# Side-chain replacements in a minibinder against a group II intron maturase protein

The target is a group II intron maturase-specific domain-containing protein from Bacillota, possibly a single domain of it.

Target sequence: MESETTTEKKKKLKQKLSEYLKRGKAIARPLAETIKRVNEIVRGWINYYIIGMMKQFMVEFGQWLRHKIRVIVMKQWKTPKTIYRNLSIMNRKYGCGFDQESIYKVANSRLGWYRQCGMNVVNYIISPMVLETKIEDGAGLLNPLNYYLR

Starting minibinder sequence: LSDYEIIFQKIVKVGKMIQSGKYSDKEVLDAFEEIYQLTKTQDIDDKGEFFPEAHHRGIVYYKKTKSQDAKRKILKLLKKMEKDGDLPPFHP

Folding the sequences together gives this model.
């Protein structure tokens, strides 16, 4: 009972979100719709399983979730030209301080979407603060650690 | 504006100030000190978001400023952020 337990519950959460965020389905939806549904799933899970010491998991899960969302965002931008343009706009808008060569290298990377979205330039431009405040006309992405500690 | 939005706006503002290249070192250092003090009093989750963002911009500033006194001061503050935010250390 309790050994099915925290580890299995965490695994099921990530599996559910991975199915919802499958790239073919997720890029066809408006990002705001995706964020709204992700927030519902994450809130429901935290509210139901608010037990024990889960701080470290919330940190790691938050990092995992933000990475998944960044992949969707950049896939929706589609082309290196659009990725370069939008990262450049955001770099300037949020004062991130990256030079254009660094942004160009990321936008034209041949590493595949998962690895491209794991690069520091992407993580610091499409930052947790940016994702949480609002990317589009929808709600910002829920921060799991923030919600858990409330 | 919430405390979260206020701190976010201050982090963005100091980043833009550094980008412009038109700043006094006192202005920038005071801004980072204010961000540090505001973030330090936040819940651990807000620390985990703001300290990485402030730390990154502090590193950008370290690399741009020509003042050795400013470099020393920002390095000291970066170390505080690393401790309080559990961040990988910056090695100049």
């Amino acid at each position: 009972m309790e050994s099915e337990t925290t580890t299995e519950k965490k695994k099921k959460l990530k599996q559910k979100l991975s199915e919802y965020l499958k790239r073919g389905k997720a890029i066809a939806r408006p990002l705001a719709e995706t964020i709204k549904r992700v927030n519902e799933i994450v809130r429901g899970w935290i509210n139901y399983y608010i037990i024990g010491m889960m701080k470290q998991f919330m940190v790691e899960f938050g990092q995992w979730l933000r990475h998944k969302i960044r992949v969707i965002v950049m896939k929706q931008w589609k082309t290196p030209k659009t990725i370069y343009r939008n990262l450049s706009i955001m770099n300037r808008k949020y004062g991130c301080g990256f030079d254009q060569e660094s942004i160009y290298k990321v936008a034209n990377s041949r590493l595949g979407w998962y690895r491209q979205c794991g690069m520091n330039v992407v993580n610091y431009i499409i930052s947790p603060m940016v994702l949480e405040t609002k990317i589009e006309d929808g709600a910002g992405l829920l921060n799991p650690l923030n919600y858990y500690l409330r | 504006l919430s405390d979260y939005e206020i701190i976010f706006q201050k982090i963005v503002k100091v980043g833009k100030m550094i980008q412009s290249g038109k700043y006094s070192d006192k202005e920038v250092l005071d801004a980072f000190e204010e961000i540090y003090q505001l973030t330090k009093t936040q819940d651990i989750d807000d620390k985990g978001e703001f300290f990485p963002e402030a730390h990154h911009r502090g590193i950008v500033y370290y690399k741009k400023t020509k003042s050795q006194d400013a470099k020393r001061k920002i390095l000291k503050l970066l170390k505080k952020m690393e401790k309080d935010g559990d961040l990988p250390p910056f090695h100049p």

All structures and binding effects described here are predictions from modelled interfaces, not measurements.

## 1. F8→W

Under the F8→W replacement, interaction with the target is predicted to be strongly favoured over that of the starting design.

In the binder's first helix, F8 rests against the target's Y94, M129 and T133. W8 keeps Y94 and M129 and meets V130 in place of T133. A broad aromatic ring plausibly suits this largely nonpolar patch, but other contacts shift too. The binder's P52 reaches target Y124, while its I11 leaves target M129. Binder Q19 and E53 lose their hydrogen bonds to the target's N91 backbone and S127, respectively. These mixed changes do not readily explain so large a gain. W8 is carried forward, and this design becomes the reference, meaning the best so far and the basis for the next comparison.

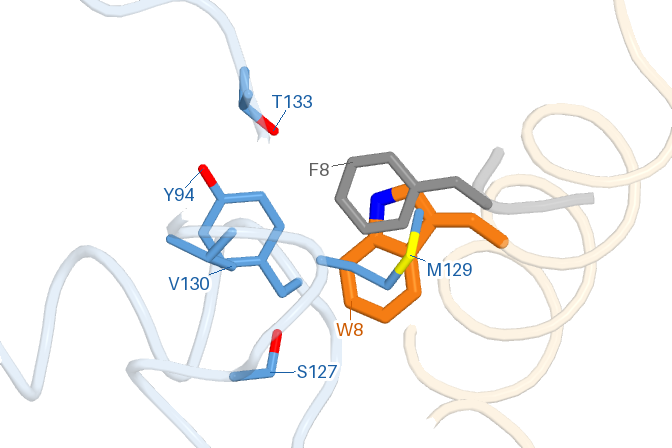
Binder F8→W, with the old side chain in gray, the new one in orange, and target Y94, S127, M129, V130 and T133 in blue. These views use one predicted model apiece and draw its polar contacts as dashes; the text counts only contacts that most of the models share.

## 2. Q19→H/P52→Y

Computed binding for Q19→H/P52→Y is about the same as for the reference.

In the first helix, binder Q19 lies against target G95, whereas H19 finds no lasting partner. In the third helix, binder Y52 leans on target Y124 just as proline does. The binder's E53 also regains its hydrogen bond to target S127. The larger ring at position 52 brings no evident benefit, although a gain at one site could be masking a loss at the other. Neither replacement is kept.

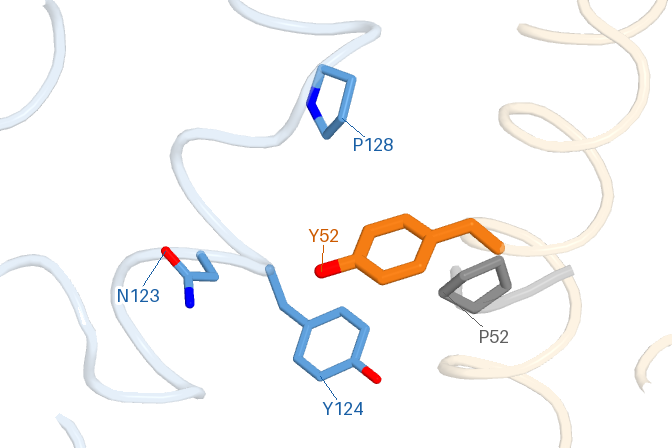
Binder P52→Y beside target N123, Y124 and P128.

## 3. V12→D

Following V12→D, predicted binding to the target is greatly reduced.

V12, in the binder's first helix, sits against target Y94. With aspartate there, the binder cannot be placed on the target with confidence, so there are no new contacts to interpret. The likely problem is that a small nonpolar side chain gives way to a carboxylate, which is costly to strip of water and gets little in return from an aromatic face. The reference keeps V12.

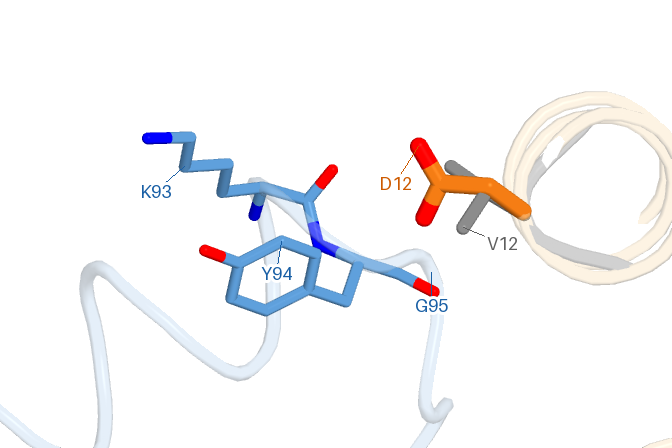
Binder V12→D, overlaid on the reference's pose, with target K93, Y94 and G95.

## 4. H56→M

With H56→M, interaction with the target is expected to be strongly disfavoured.

H56, in the binder's third helix, does two jobs: it nestles against the target's F98 and Y124, and it forms a hydrogen bond to the backbone of target C96. Methionine touches all three residues but makes no such bond. Elsewhere, binder E49 and P52 lose contact with target P128 and Y124, respectively, and new hydrogen bonds from binder Q19 and E49 do not make up the difference. The inference is that filling this site is not enough, and that a flat ring with a polar nitrogen suits it better than a flexible nonpolar chain. H56 stays.

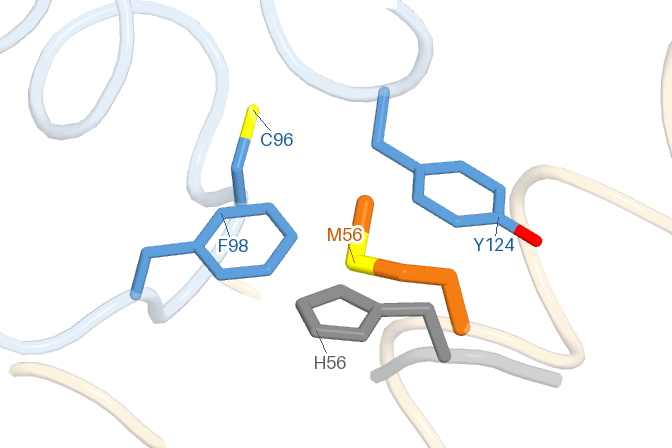
Binder H56→M among target C96, F98 and Y124.

## 5. P52→K

For P52→K, the computed result is tighter binding to the target.

Both proline and lysine at this third-helix position lie against target Y124. Lysine can offer a long hydrocarbon stem to the ring while its charged tip stays in water, and it restores the backbone NH that proline lacks. Meanwhile, binder E49 no longer sits close to the like-charged target E132, though it also gives up a hydrogen bond to target N143. Relief of that repulsion may contribute, but the contacts do not single out a cause. K52 joins W8 in the new reference.

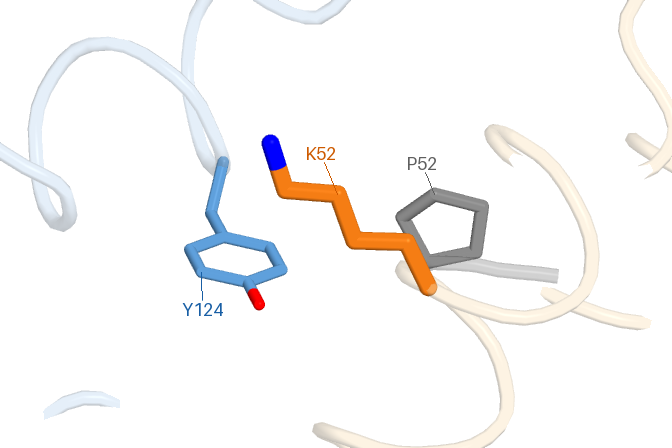
Binder P52→K next to target Y124.

## 6. R57→D

After R57→D, modelled binding to the target falls sharply.

From the third helix, binder R57 forms hydrogen bonds to the backbone of target Y94 and G95. Arginine is long and rich in hydrogen-bond donors, which makes it a good partner for backbone carbonyls. Aspartate has neither the reach nor the donors. Losing these bonds is the probable cause, although the design yields no reliable bound arrangement in which to check. R57 is retained.

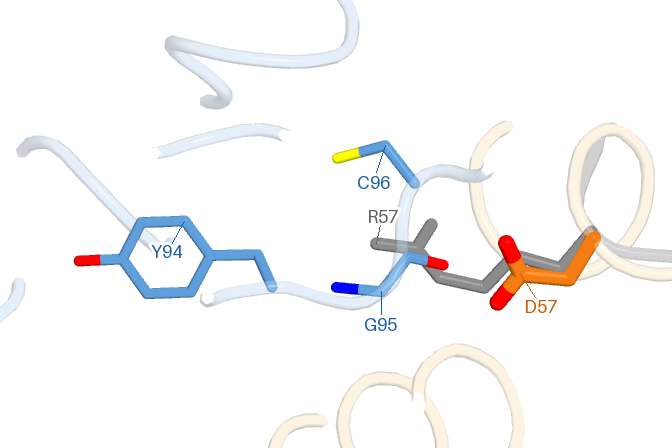
Binder R57→D, superimposed on the reference's pose, with target Y94, G95 and C96.

## 7. Q19→S/H56→I

Under Q19→S/H56→I, interaction with the target is predicted to be disfavoured.

In the current reference, binder Q19 touches target G95 and bonds to the backbone of target R92. The shorter serine only grazes target G97. At binder position 56, isoleucine stays against target F98 and Y124, but its side chain cannot form the hydrogen bond to target C96. Added contacts, from binder W8 to target V130 and from binder E53 to target S127, do not compensate.

The loss cannot be assigned to either replacement alone. It does agree with design 4, in which another nonpolar residue keeps histidine's aromatic neighbours and forfeits its hydrogen bond. The reference is unchanged.

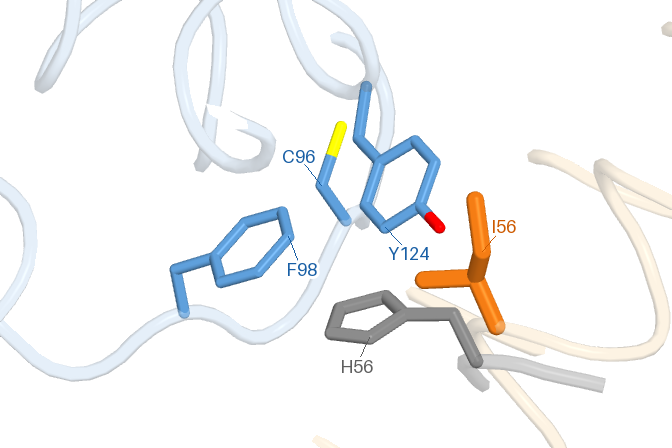
Binder H56→I with target C96, F98 and Y124.

## 8. Y4→R/D45→P

Computed binding for Y4→R/D45→P is tighter than for the reference.

Near the start of the first helix, binder Y4 touches target M129 and E132 and forms a hydrogen bond to the latter. R4 instead makes a salt bridge with E132 and lies against target N146. In a binder loop, D45 contacts target L149, while P45 reaches both L145 and L149.

Each replacement makes chemical sense, since one sets a positive charge against a carboxylate and the other puts a nonpolar ring in place of a charge beside leucines. Because they arrive together, their shares of the gain are unknown. Both enter the reference, alongside W8 and K52.

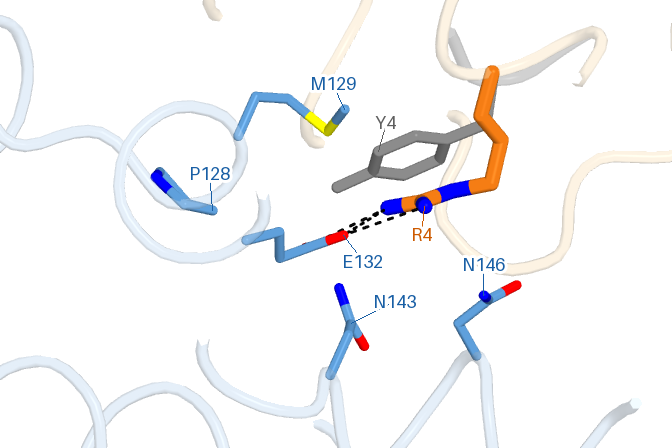
Binder Y4→R with target P128, M129, E132, N143 and N146.

## 9. E53→L

Following E53→L, predicted binding to the target is essentially unaltered.

In this reference, E53 on the binder's third helix only brushes target Y124, S127 and P128. Leucine settles against S127. Elsewhere, binder W8 picks up target Y94 and V130, while binder D46 loses a hydrogen bond to target N143. These shifts may cancel, and a small polar serine probably offers leucine little surface to bury. The reference keeps E53.

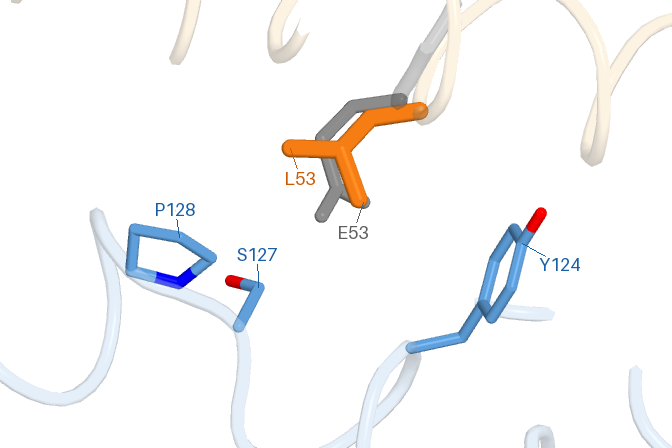
Binder E53→L near target Y124, S127 and P128.

## 10. D86→G

With D86→G, interaction with the target is expected to be largely unaffected.

Position 86 lies in a loop near the binder's C terminus, and neither residue there holds a consistent contact with the target. Removing a charge and loosening the backbone at such a site would be expected to matter little. Binder Q19 gains a hydrogen bond to the backbone of target C96, without evident benefit. The replacement is not carried forward.

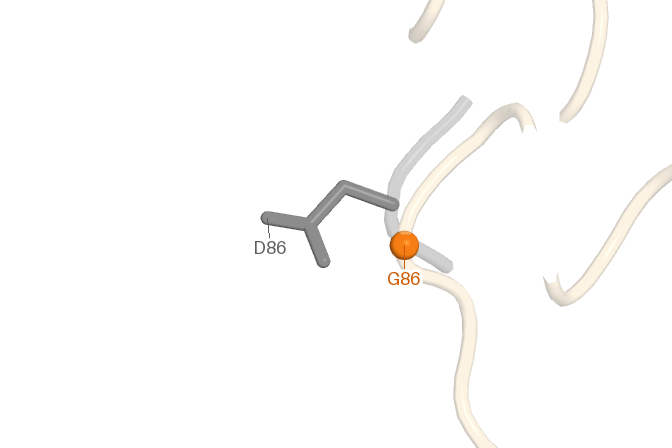
Binder D86→G, with no target residue near enough to show.

## 11. W8→F

For W8→F, computed binding stays about level with the reference.

This restores the starting residue in the first helix. Binder W8 now rests only on target M129, whereas F8 touches both M129 and Y94, and binder E53 recovers its hydrogen bond to target S127. Tryptophan's large advantage in design 1 therefore does not reappear. The intervening replacements at binder positions 4, 45 and 52 may have made ring size less important, so a residue's value should be judged in the sequence that surrounds it. W8 remains in the reference.

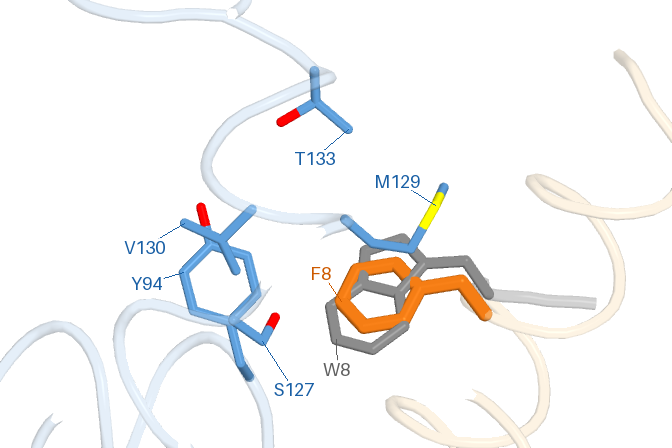
Binder W8→F with target Y94, S127, M129, V130 and T133.

## 12. K52→R

After K52→R, modelled binding to the target is much the same.

Arginine lies against target Y124 as lysine does, while binder D46 loses its hydrogen bond to target N143. Both side chains pair a long stem with a positive tip, which may be why they are interchangeable at this third-helix position. The reference keeps K52.

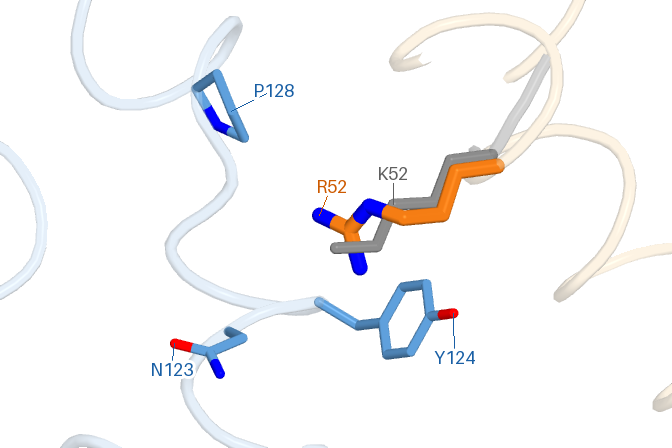
Binder K52→R beside target N123, Y124 and P128.

## 13. D46→K

Under D46→K, interaction with the target is predicted to be disfavoured.

The binder's loop residue D46 sits close to the negative target E132, so charge alone would argue for lysine. However, D46 also forms a hydrogen bond to target N143. K46 loses that bond and lies against target L145 without pairing with E132. Binder Q19 also loses its bond to the backbone of target R92. Design 9 and design 12 lose the N143 bond without a clear penalty, so that loss alone is unlikely to explain the result. Reversing a charge does not guarantee a salt bridge, and D46 stays.

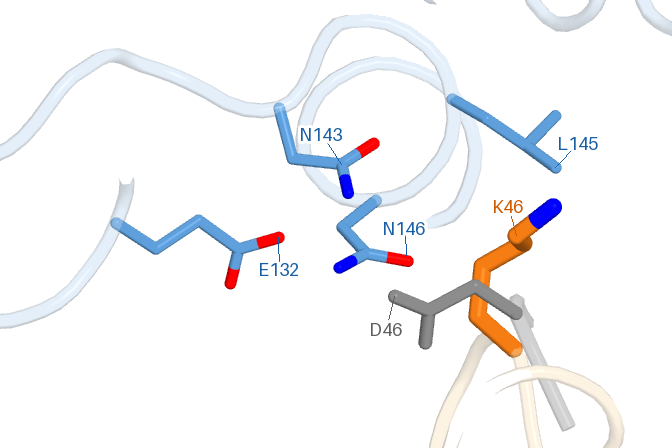
Binder D46→K with target E132, N143, L145 and N146.

## 14. Q19→T

Computed binding for Q19→T is about equal to that of the reference.

Binder Q19 reaches from the first helix to target G95 and bonds to the backbone of target R92, whereas threonine merely skims target G97. The glutamine's hydrogen bond comes, goes and changes partner across these designs, which suggests that it contributes little. The replacement is not adopted.

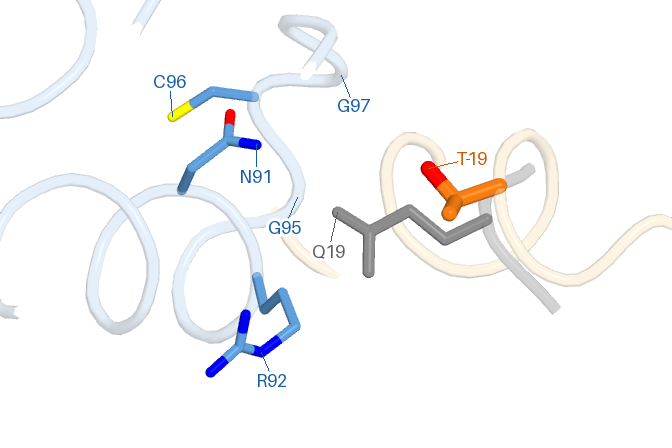
Binder Q19→T near target N91, R92, G95, C96 and G97.

## 15. F51→Y

Following F51→Y, predicted binding to the target is practically unchanged.

In the binder's third helix, F51 lies between F50 and K52, both of which touch the target, yet it makes no sustained target contact itself. Neither does tyrosine, so the added hydroxyl apparently has nothing to engage across the interface. F51 is kept.

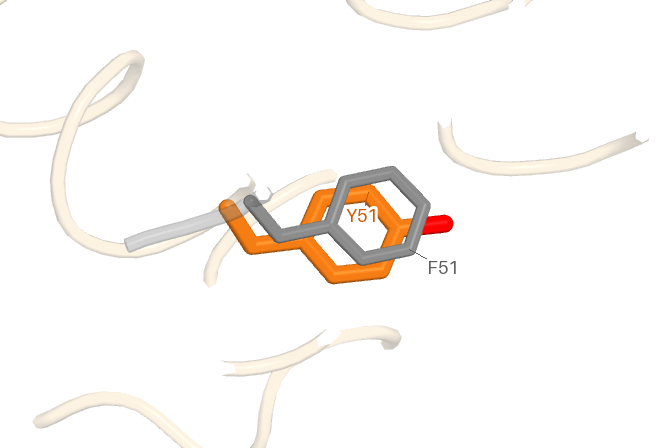
Binder F51→Y, with no target residue close enough to appear.

## The best design

The best design overall is design 8, which carries Y4→R/F8→W/D45→P/P52→K relative to the start. It is predicted to bind far better than the starting design, and its interface is modelled with confidence.

Final sequence: LSDREIIWQKIVKVGKMIQSGKYSDKEVLDAFEEIYQLTKTQDIPDKGEFFKEAHHRGIVYYKKTKSQDAKRKILKLLKKMEKDGDLPPFHP

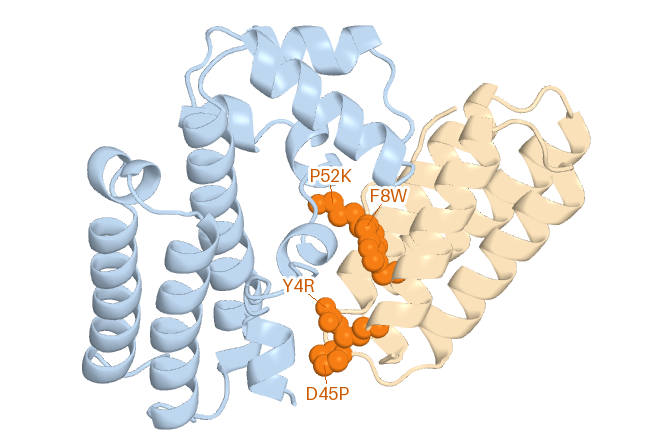
The whole final complex, with the target in pale blue, the binder in pale orange, and the side chains that differ from the start as orange spheres.

## What this target wants from a binder

The predictions favour a binder that forms hydrogen bonds to the target's backbone from Y94 to C96 and covers the nonpolar side chains nearby. Binder H56 and R57 supply those bonds, with the histidine ring also meeting target F98 and Y124. In the binder's first helix, nonpolar V12 covers target Y94, and an aromatic residue at position 8 covers target M129. Tryptophan is much preferred there in the starting sequence, but phenylalanine does about as well in the final one.

At binder position 52, the predictions favour a long, positive side chain against target Y124. They also favour binder R4 and P45 as a pair, the first bridging to target E132 and the second resting on target L145 and L149. Binder K16, F50 and V60 make contacts too, but their importance is untested.

The replacements to avoid in the binder are aspartate at 12 or 57, a purely nonpolar side chain at 56, and lysine at 46. Threonine at 19, tyrosine at 51, leucine at 53 and glycine at 86 each leave predicted binding about where it is.